The target is a YlbF family regulator from Clostridia: MSVSERAYELAKTLRESEEYRKYAEAKEKLQKDEENANMLQEFRRKQIELQIAEMAGEDIENCLEQLESIYQVLSMNPVVNEFLTAEYRLARLMTDVNRIIGEALDLWIDLDYVKKYMN

The starting binder is a nanobody (VHH), numbered sequentially along its chain: QVQLVESGGGLVQTGDSLRLSCAASGRTSLIFRMGWFRQAPGKERELVAAINSVTGDTYYADFAKGRFTISRDNAKNMLYLRMSSLKPEDTAVYYCAATFNPIFSDRASSYGYWGQGTQVTVSS

Predicted structure:
Amino acid sequence: MSVSERAYELAKTLRESEEYRKYAEAKEKLQKDEENANMLQEFRRKQIELQIAEMAGEDIENCLEQLESIYQVLSMNPVVNEFLTAEYRLARLMTDVNRIIGEALDLWIDLDYVKKYMN
Amino acid sequence: QVQLVESGGGLVQTGDSLRLSCAASGRTSLIFRMGWFRQAPGKERELVAAINSVTGDTYYADFAKGRFTISRDNAKNMLYLRMSSLKPEDTAVYYCAATFNPIFSDRASSYGYWGQGTQVTVSS
Repeated sequence: MSVSERAYELAKTLRESEEYRKYAEAKEKLQKDEENANMLQEFRRKQIELQIAEMAGEDIENCLEQLESIYQVLSMNPVVNEFLTAEYRLARLMTDVNRIIGEALDLWIDLDYVKKYMN
Repeated sequence: QVQLVESGGGLVQTGDSLRLSCAASGRTSLIFRMGWFRQAPGKERELVAAINSVTGDTYYADFAKGRFTISRDNAKNMLYLRMSSLKPEDTAVYYCAATFNPIFSDRASSYGYWGQGTQVTVSS
């Protein structure tokens, strides 16, 4: 069986997993209310801004305050909380998959962090 | 932005139990994940256990399953690792770690804040 055929089998198994199923269900619930989806999108945008400011060595205090304010509102929303939980658990599964592949090939498993620290 | 101080390490015997503590201070409201790592002499840091600070979800390395328990007291900003049935191979410096990144990762490089470590030595 080719590498491509094995990759399709893995993708099918991931799509059938409990982690993906919970993620897809929570995402559908989140998308039914545009305000909830927009609020989460703003939270993520602010996290990216924080990451960029940290890399640039800028004062991050205002970013942190804004991030805390957004999160306080988000944390009271059970639909958003369900999605964040499902996303976390799916990321956990994907981390295990990537680790297995990276160890088998003797590769850097966490390339995003290598780029961050080597530049 | 976050300071972490571990305590509770020491010399124990095979089969003993030990509880490690980690006090967090600073901007703790944005800590989305915390974990315990360990480093034996000549080895790299490895994840022992992690906890999502929001949901309470836990993760354990295979060697820790059934023997170690991670927990957090949000009111006191304390992270704990209860270790039971200790073995000589558990001998290491144990580190508390925290991150503002809510997405799970088992990598040390995904954690931005670290304590100084506490030594655990398990004699035969």

All structures and outcomes here are computational predictions, and none has been tested experimentally.

## Round 1: P102T

Binder Pro102, in CDR3, rests against target Gln47. Replacing it with threonine is predicted to leave the stability of the complex about the same, so the starting design remains the parent sequence.

Thr102 hydrogen-bonds with target Arg44 and Gln47 and touches Phe43 and Leu84. The whole binder shifts, gaining a salt bridge from its Asp106 to target Arg92 but losing the contacts of its Asn52 and Thr55 with target Tyr88 and Thr85. The gains and losses probably cancel.

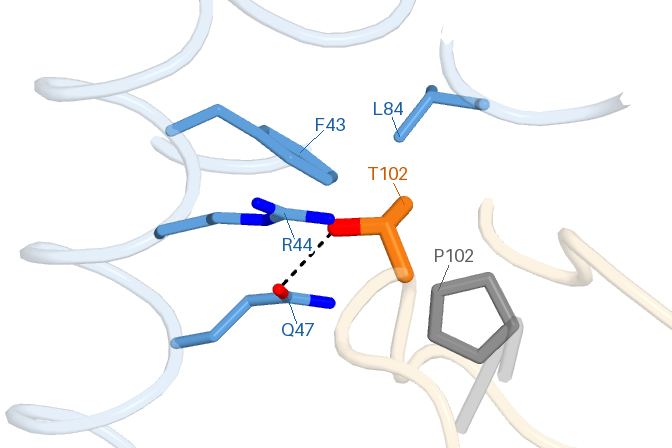
P102T with target Phe43, Arg44, Gln47 and Leu84; in the close-ups, the old side chain is gray, the new one orange and the target's residues blue. Each close-up shows one of several predicted models, with close polar atoms joined by dashes; the discussion ignores those that don't recur across predictions.

## Round 2: L30F

In CDR1, binder Leu30 lies against target Leu64, Leu67 and Glu68. Phenylalanine here is expected to reduce affinity, and the substitution is dropped.

The variant has no reliably predicted binding mode. A rigid aromatic ring may fit this stretch of helix less well than leucine does.

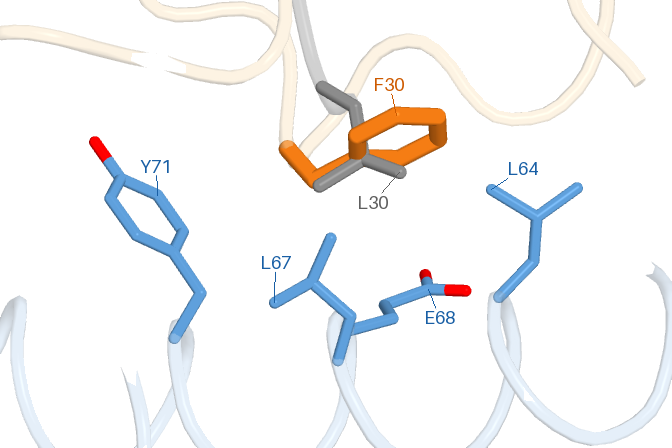
L30F with target Leu64, Leu67, Glu68 and Tyr71.

## Round 3: S110K

Binder Ser110, in CDR3, makes no consistent contact with the target. With lysine in its place, expected affinity is essentially unchanged, and the parent sequence stays.

Lys110 finds no steady partner either, which likely explains the indifference. Elsewhere, binder Asp62 and Lys65 come near like charges on target Glu103 and Arg99, at no evident net cost.

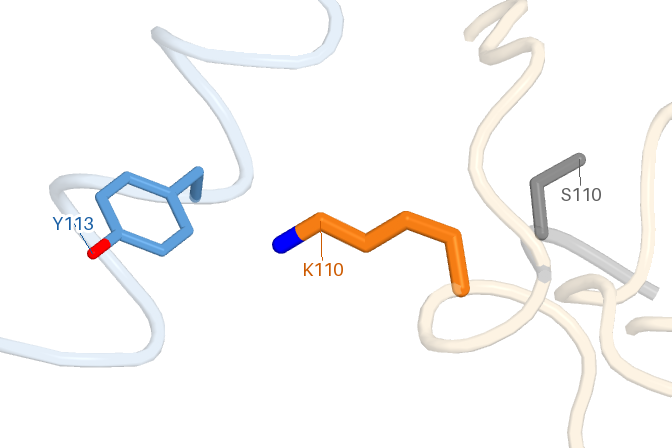
S110K with the target's Tyr113.

## Round 4: S29Y

This substitution puts tyrosine in place of CDR1 Ser29, which hydrogen-bonds to target Glu68. It is predicted to destabilize the complex and is not kept.

The binder can no longer be placed with confidence. Tyrosine also has a hydroxyl, but carries it much farther from the backbone, so it may be unable to reproduce serine's short-range bond.

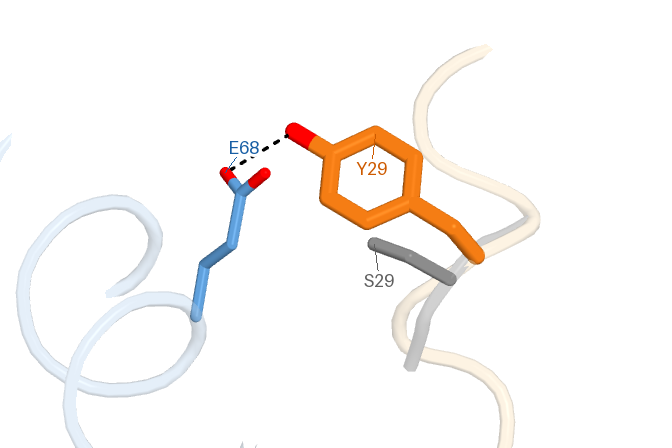
S29Y with target Glu68.

## Round 5: R107Y

Binder Arg107, in CDR3, only grazes target Ile109 and Asp110. Exchanging it for tyrosine is expected to reduce affinity, so arginine stays.

The variant's position on the target is uncertain, and such faint original contacts do little to explain the result. Arginine might support the loop's shape or offer a loose attraction to Asp110.

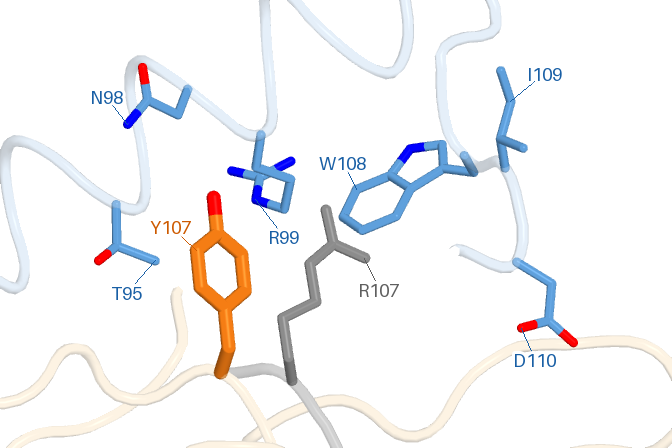
R107Y with target Thr95, Asn98, Arg99, Trp108, Ile109 and Asp110.

## Round 6: N52F

Asn52, in the binder's CDR2, sits against target Tyr88. Phenylalanine at this position is predicted to stabilize the complex greatly, and the variant becomes the parent sequence.

Phe52 keeps the Tyr88 contact and extends across target Leu84 and Thr85. Binder Val54 also gains contact with target Asn81, and binder Pro102 with Leu84. The likely reason for the gain is that a broad nonpolar ring covers this largely hydrophobic patch much better than a small polar amide.

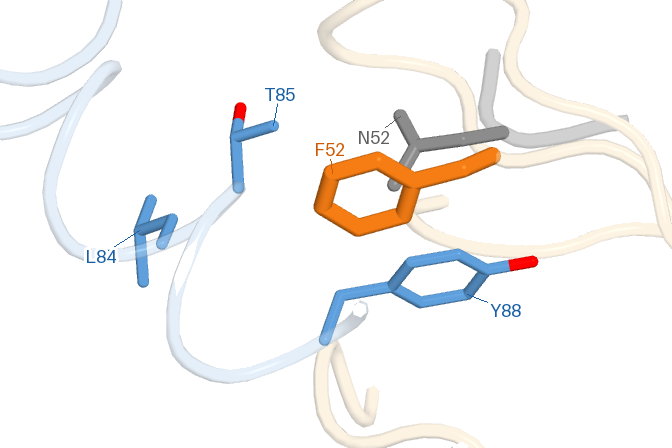
N52F with target Leu84, Thr85 and Tyr88.

## Round 7: D57E

Binder Asp57, in CDR2, forms a salt bridge with target Arg89. Glutamate keeps the charge and adds a methylene group. The substitution is expected to reduce affinity sharply, and the N52F parent sequence stands.

No dependable arrangement of the complex emerges. Since the charge is the same, the side chain's length or flexibility is the probable cause.

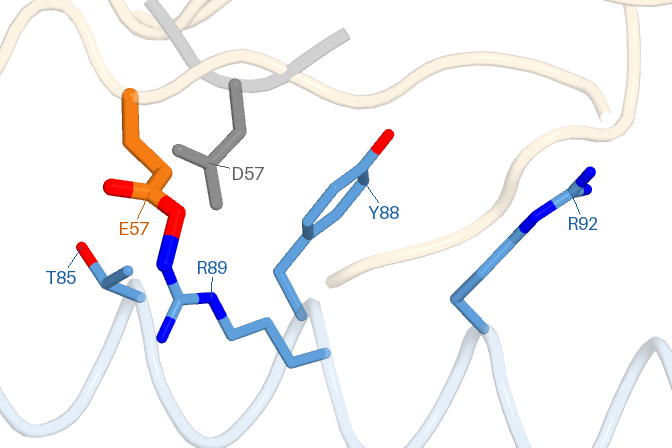
D57E with target Thr85, Tyr88, Arg89 and Arg92.

## Round 8: S105N

CDR3 Ser105 has no lasting contact with the target. Asparagine here is predicted to destabilize the complex substantially and is discarded.

Asn105 makes no steady contact either, although a backbone hydrogen bond between binder Thr58 and target Arg92 disappears. That hardly accounts for so large an effect. Serine may help CDR3 hold its shape.

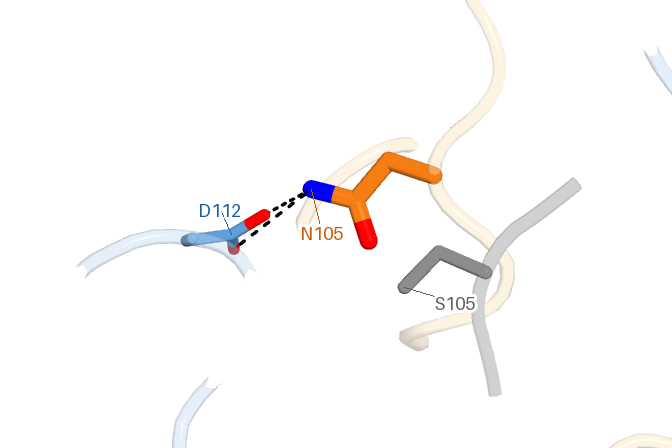
S105N with target Asp112.

## Round 9: L30S

In the current parent sequence, binder Leu30 contacts target Leu67 and Glu68. Shrinking it to serine is expected to reduce affinity by a wide margin, so leucine remains.

The prediction does not settle on a trustworthy binding mode. Serine is probably too small and polar to cover Leu67. Together with round 2, this suggests that the site is particular about both size and shape.

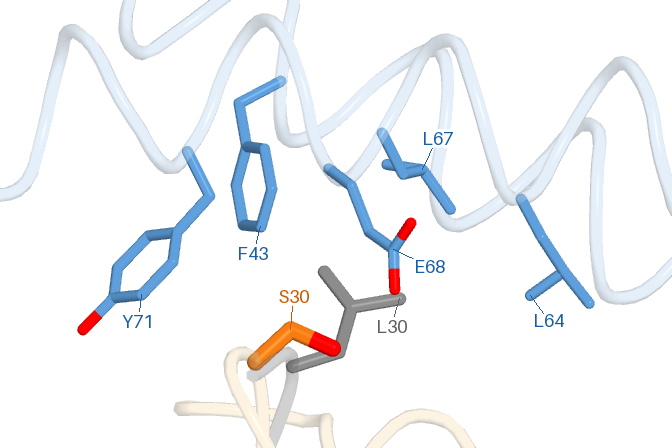
L30S, laid onto the parent sequence's pose, with target Phe43, Leu64, Leu67, Glu68 and Tyr71.

## Round 10: P102S

With Phe52 present, binder Pro102 leans on target Leu84. A change to serine is predicted to stabilize the complex, and P102S joins N52F in the parent sequence.

Ser102 gives up the Leu84 contact and hydrogen-bonds to target Arg44. A small polar residue plausibly suits this spot, especially with Phe52 already covering Leu84. Threonine also bonded to Arg44 in round 1, with no net benefit, but it came with a shifted pose and a different parent sequence. The difference therefore cannot be assigned to its extra methyl group alone.

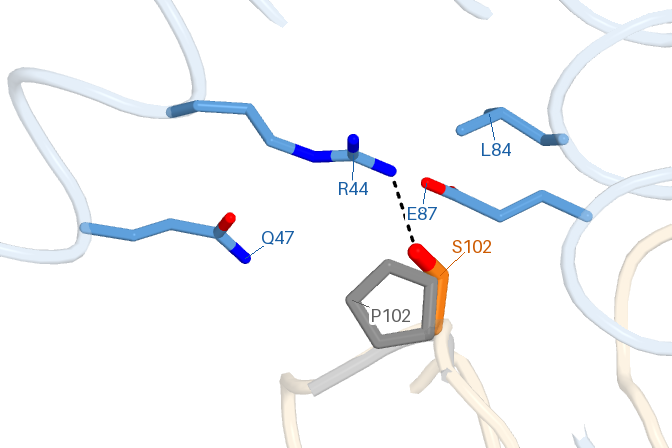
P102S with target Arg44, Gln47, Leu84 and Glu87.

## Round 11: D57E

Binder Asp57 now forms salt bridges with both Arg89 and Arg92 of the target, and glutamate is tried in this new setting. Once more it is expected to reduce affinity severely, and it is not carried forward.

Glu57 retains both salt bridges and lies along Arg89. Binder Gln1 gains a hydrogen bond to target Glu54, while binder Arg33 loses touch with target Tyr88. These changes do not clearly explain the size of the penalty. The longer side chain may reach the arginines only by disturbing the nearby fit.

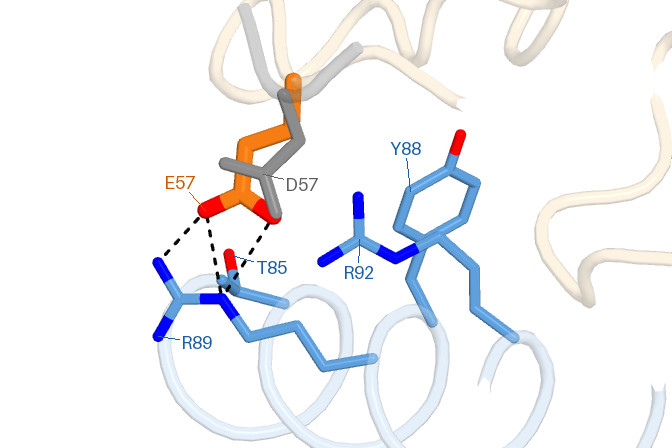
D57E in the N52F/P102S background, with target Thr85, Tyr88, Arg89 and Arg92.

## Round 12: F32S

Binder Phe32, in CDR1, nestles among target Phe43, Tyr71 and Leu84. Swapping it for serine leaves the predicted stability of the complex about where it was, and the parent sequence keeps phenylalanine.

Ser32 has no consistent contact with the target. The contacts do not explain why losing the ring costs so little, though binder Leu30 and Phe52 may cover enough of the same surface.

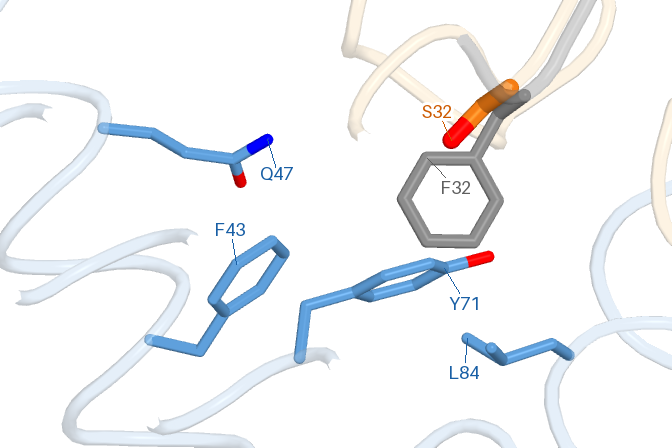
F32S with target Phe43, Gln47, Tyr71 and Leu84.

## Round 13: D57P

Proline replaces binder Asp57, the salt-bridge partner of target Arg89 and Arg92. The substitution is predicted to destabilize the complex strongly, so aspartate stays.

Pro57 merely brushes target Thr85, and binder Thr55 loses its own contact with that residue. The salt bridges are gone, and proline's restricted backbone may also distort CDR2.

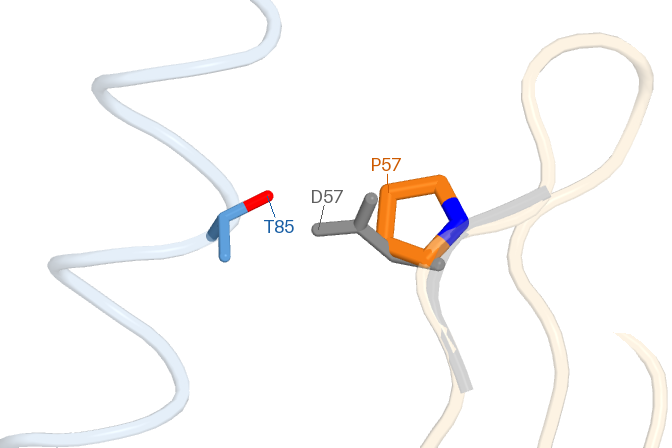
D57P with target Thr85, the old binder laid onto the new pose.

## Round 14: L30I

Binder Leu30, which now touches target Phe43, Leu67 and Glu68, is changed to its isomer isoleucine. A large reduction in affinity is expected, and the parent sequence is unchanged.

Ile30 touches only Glu68, while binder Phe100 picks up contact with target Leu67. Isoleucine branches closer to the backbone, which probably keeps it from reaching the hydrophobic surface that leucine covers. Matching size and greasiness appear insufficient here.

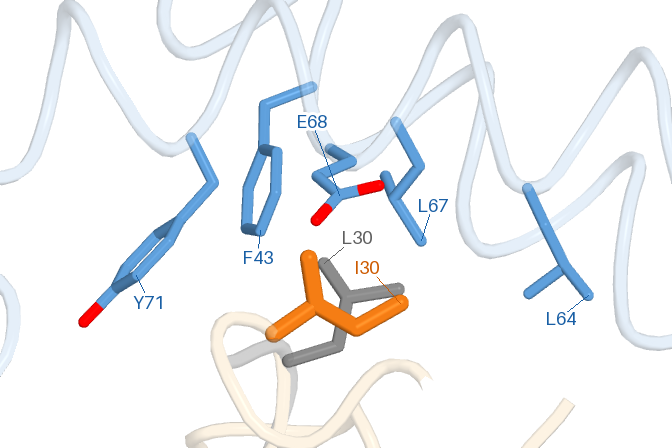
L30I with target Phe43, Leu64, Leu67, Glu68 and Tyr71.

## Round 15: R33Q

Binder Arg33, in CDR1, lies against target Tyr88. Glutamine in its place is expected to enhance affinity, and R33Q is added to N52F and P102S in the parent sequence.

Gln33 touches the same tyrosine, so the contacts alone do not explain the gain. One possibility is that a neutral side chain is easier to bury beside a helix that already carries positive charge on target Arg89 and Arg92.

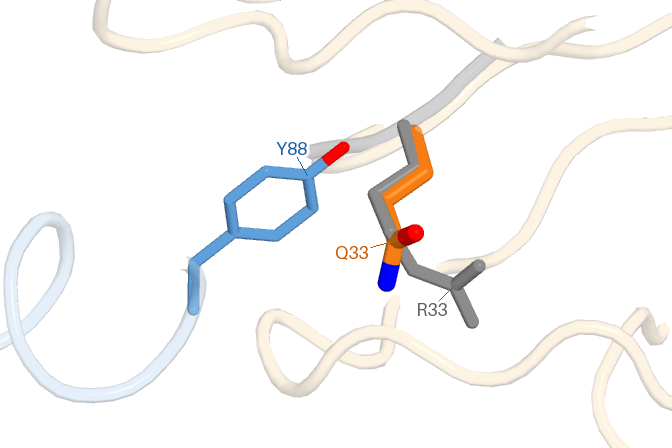
R33Q with target Tyr88.

## Round 16: Y113R

The binder's Tyr113, in CDR3, hydrogen-bonds to target Glu54. Substituting arginine is predicted to destabilize the complex, so tyrosine is retained.

Arg113 forms a salt bridge with Glu54. Binder Arg27 gains another with target Glu65, and binder Leu30 reaches target Leu64 and Tyr71, while binder Phe32 loses target Leu84. The added contacts do not account for the outcome. Exposed salt bridges often contribute little, and the tyrosine ring may help support CDR3.

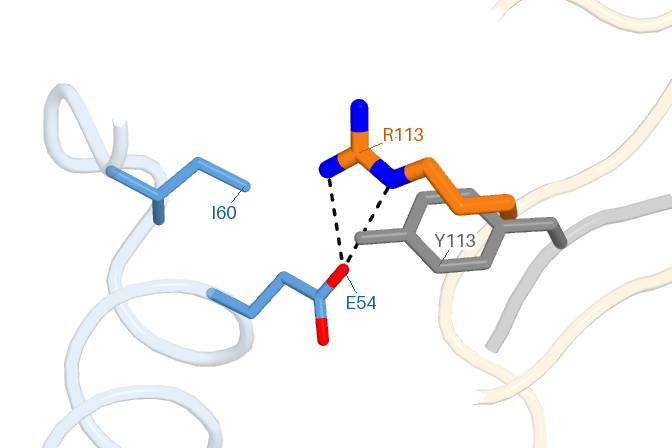
Binder Y113R with target Glu54 and Ile60.

## Round 17: D57F

Here binder Asp57, still paired with target Arg89 and Arg92, becomes phenylalanine. The change is expected to reduce affinity and is left out.

Phe57 settles against target Tyr88 and Arg89, but the salt bridges vanish. Binder Phe32 also loses target Leu84, and binder Tyr113 loses its hydrogen bond to target Glu54. The ring's contacts may offer partial compensation, since the predicted penalty is milder than with glutamate or proline, although the parent sequences differ. All the variants at this position are consistent with a preference for a short, negatively charged side chain.

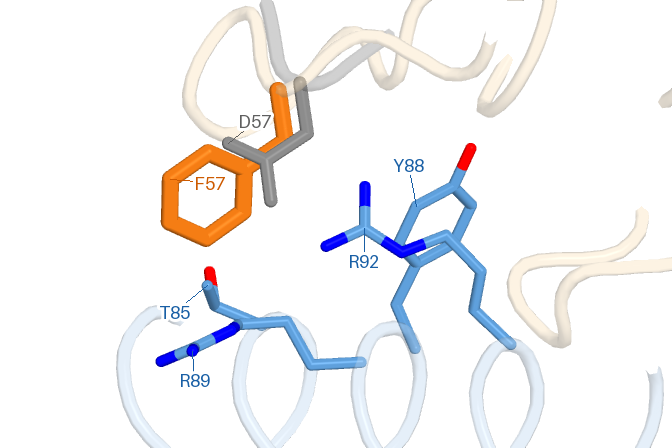
D57F with target Thr85, Tyr88, Arg89 and Arg92.

## The final design and what the target wants

The best design carries R33Q, N52F and P102S. It has a confidently modelled interface and is predicted to form a far more stable complex than the starting nanobody.

Its sequence is: QVQLVESGGGLVQTGDSLRLSCAASGRTSLIFQMGWFRQAPGKERELVAAIFSVTGDTYYADFAKGRFTISRDNAKNMLYLRMSSLKPEDTAVYYCAATFNSIFSDRASSYGYWGQGTQVTVSS

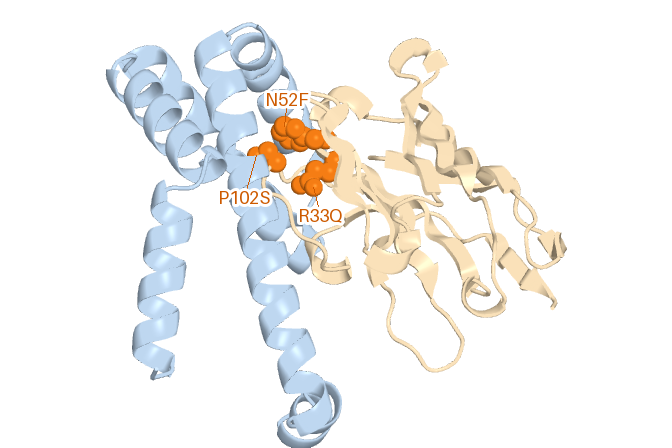
The whole final complex, with the target in pale blue, the binder in pale orange and the side chains that differ from the start as orange spheres.

The predictions favor nonpolar cover for the target helix bearing Leu84, Thr85 and Tyr88. Phenylalanine at binder position 52 supplies it and gives the largest predicted gain, while neutral glutamine is preferred to arginine at position 33. Binder Phe104 covers the next stretch, from target Tyr88 to Thr95, though it was never varied.

Two other binder positions appear to need an exact fit. Position 57 favors aspartate opposite target Arg89 and Arg92, and position 30 favors leucine against target Phe43, Leu67 and Glu68. Among the polar contacts, the predictions favor serine at binder position 102 facing target Arg44, and tyrosine over arginine at binder position 113 facing target Glu54.

The predictions argue against even conservative swaps at binder positions 30 and 57, against tyrosine at 29 or 107, and against asparagine at 105. Binder positions 32 and 110 tolerate the substitutions tried. Contacts alone are thus an unreliable guide on this target: well-buried-looking Phe32 can be replaced with little predicted effect, while Ser105, with no steady contact, is best left alone.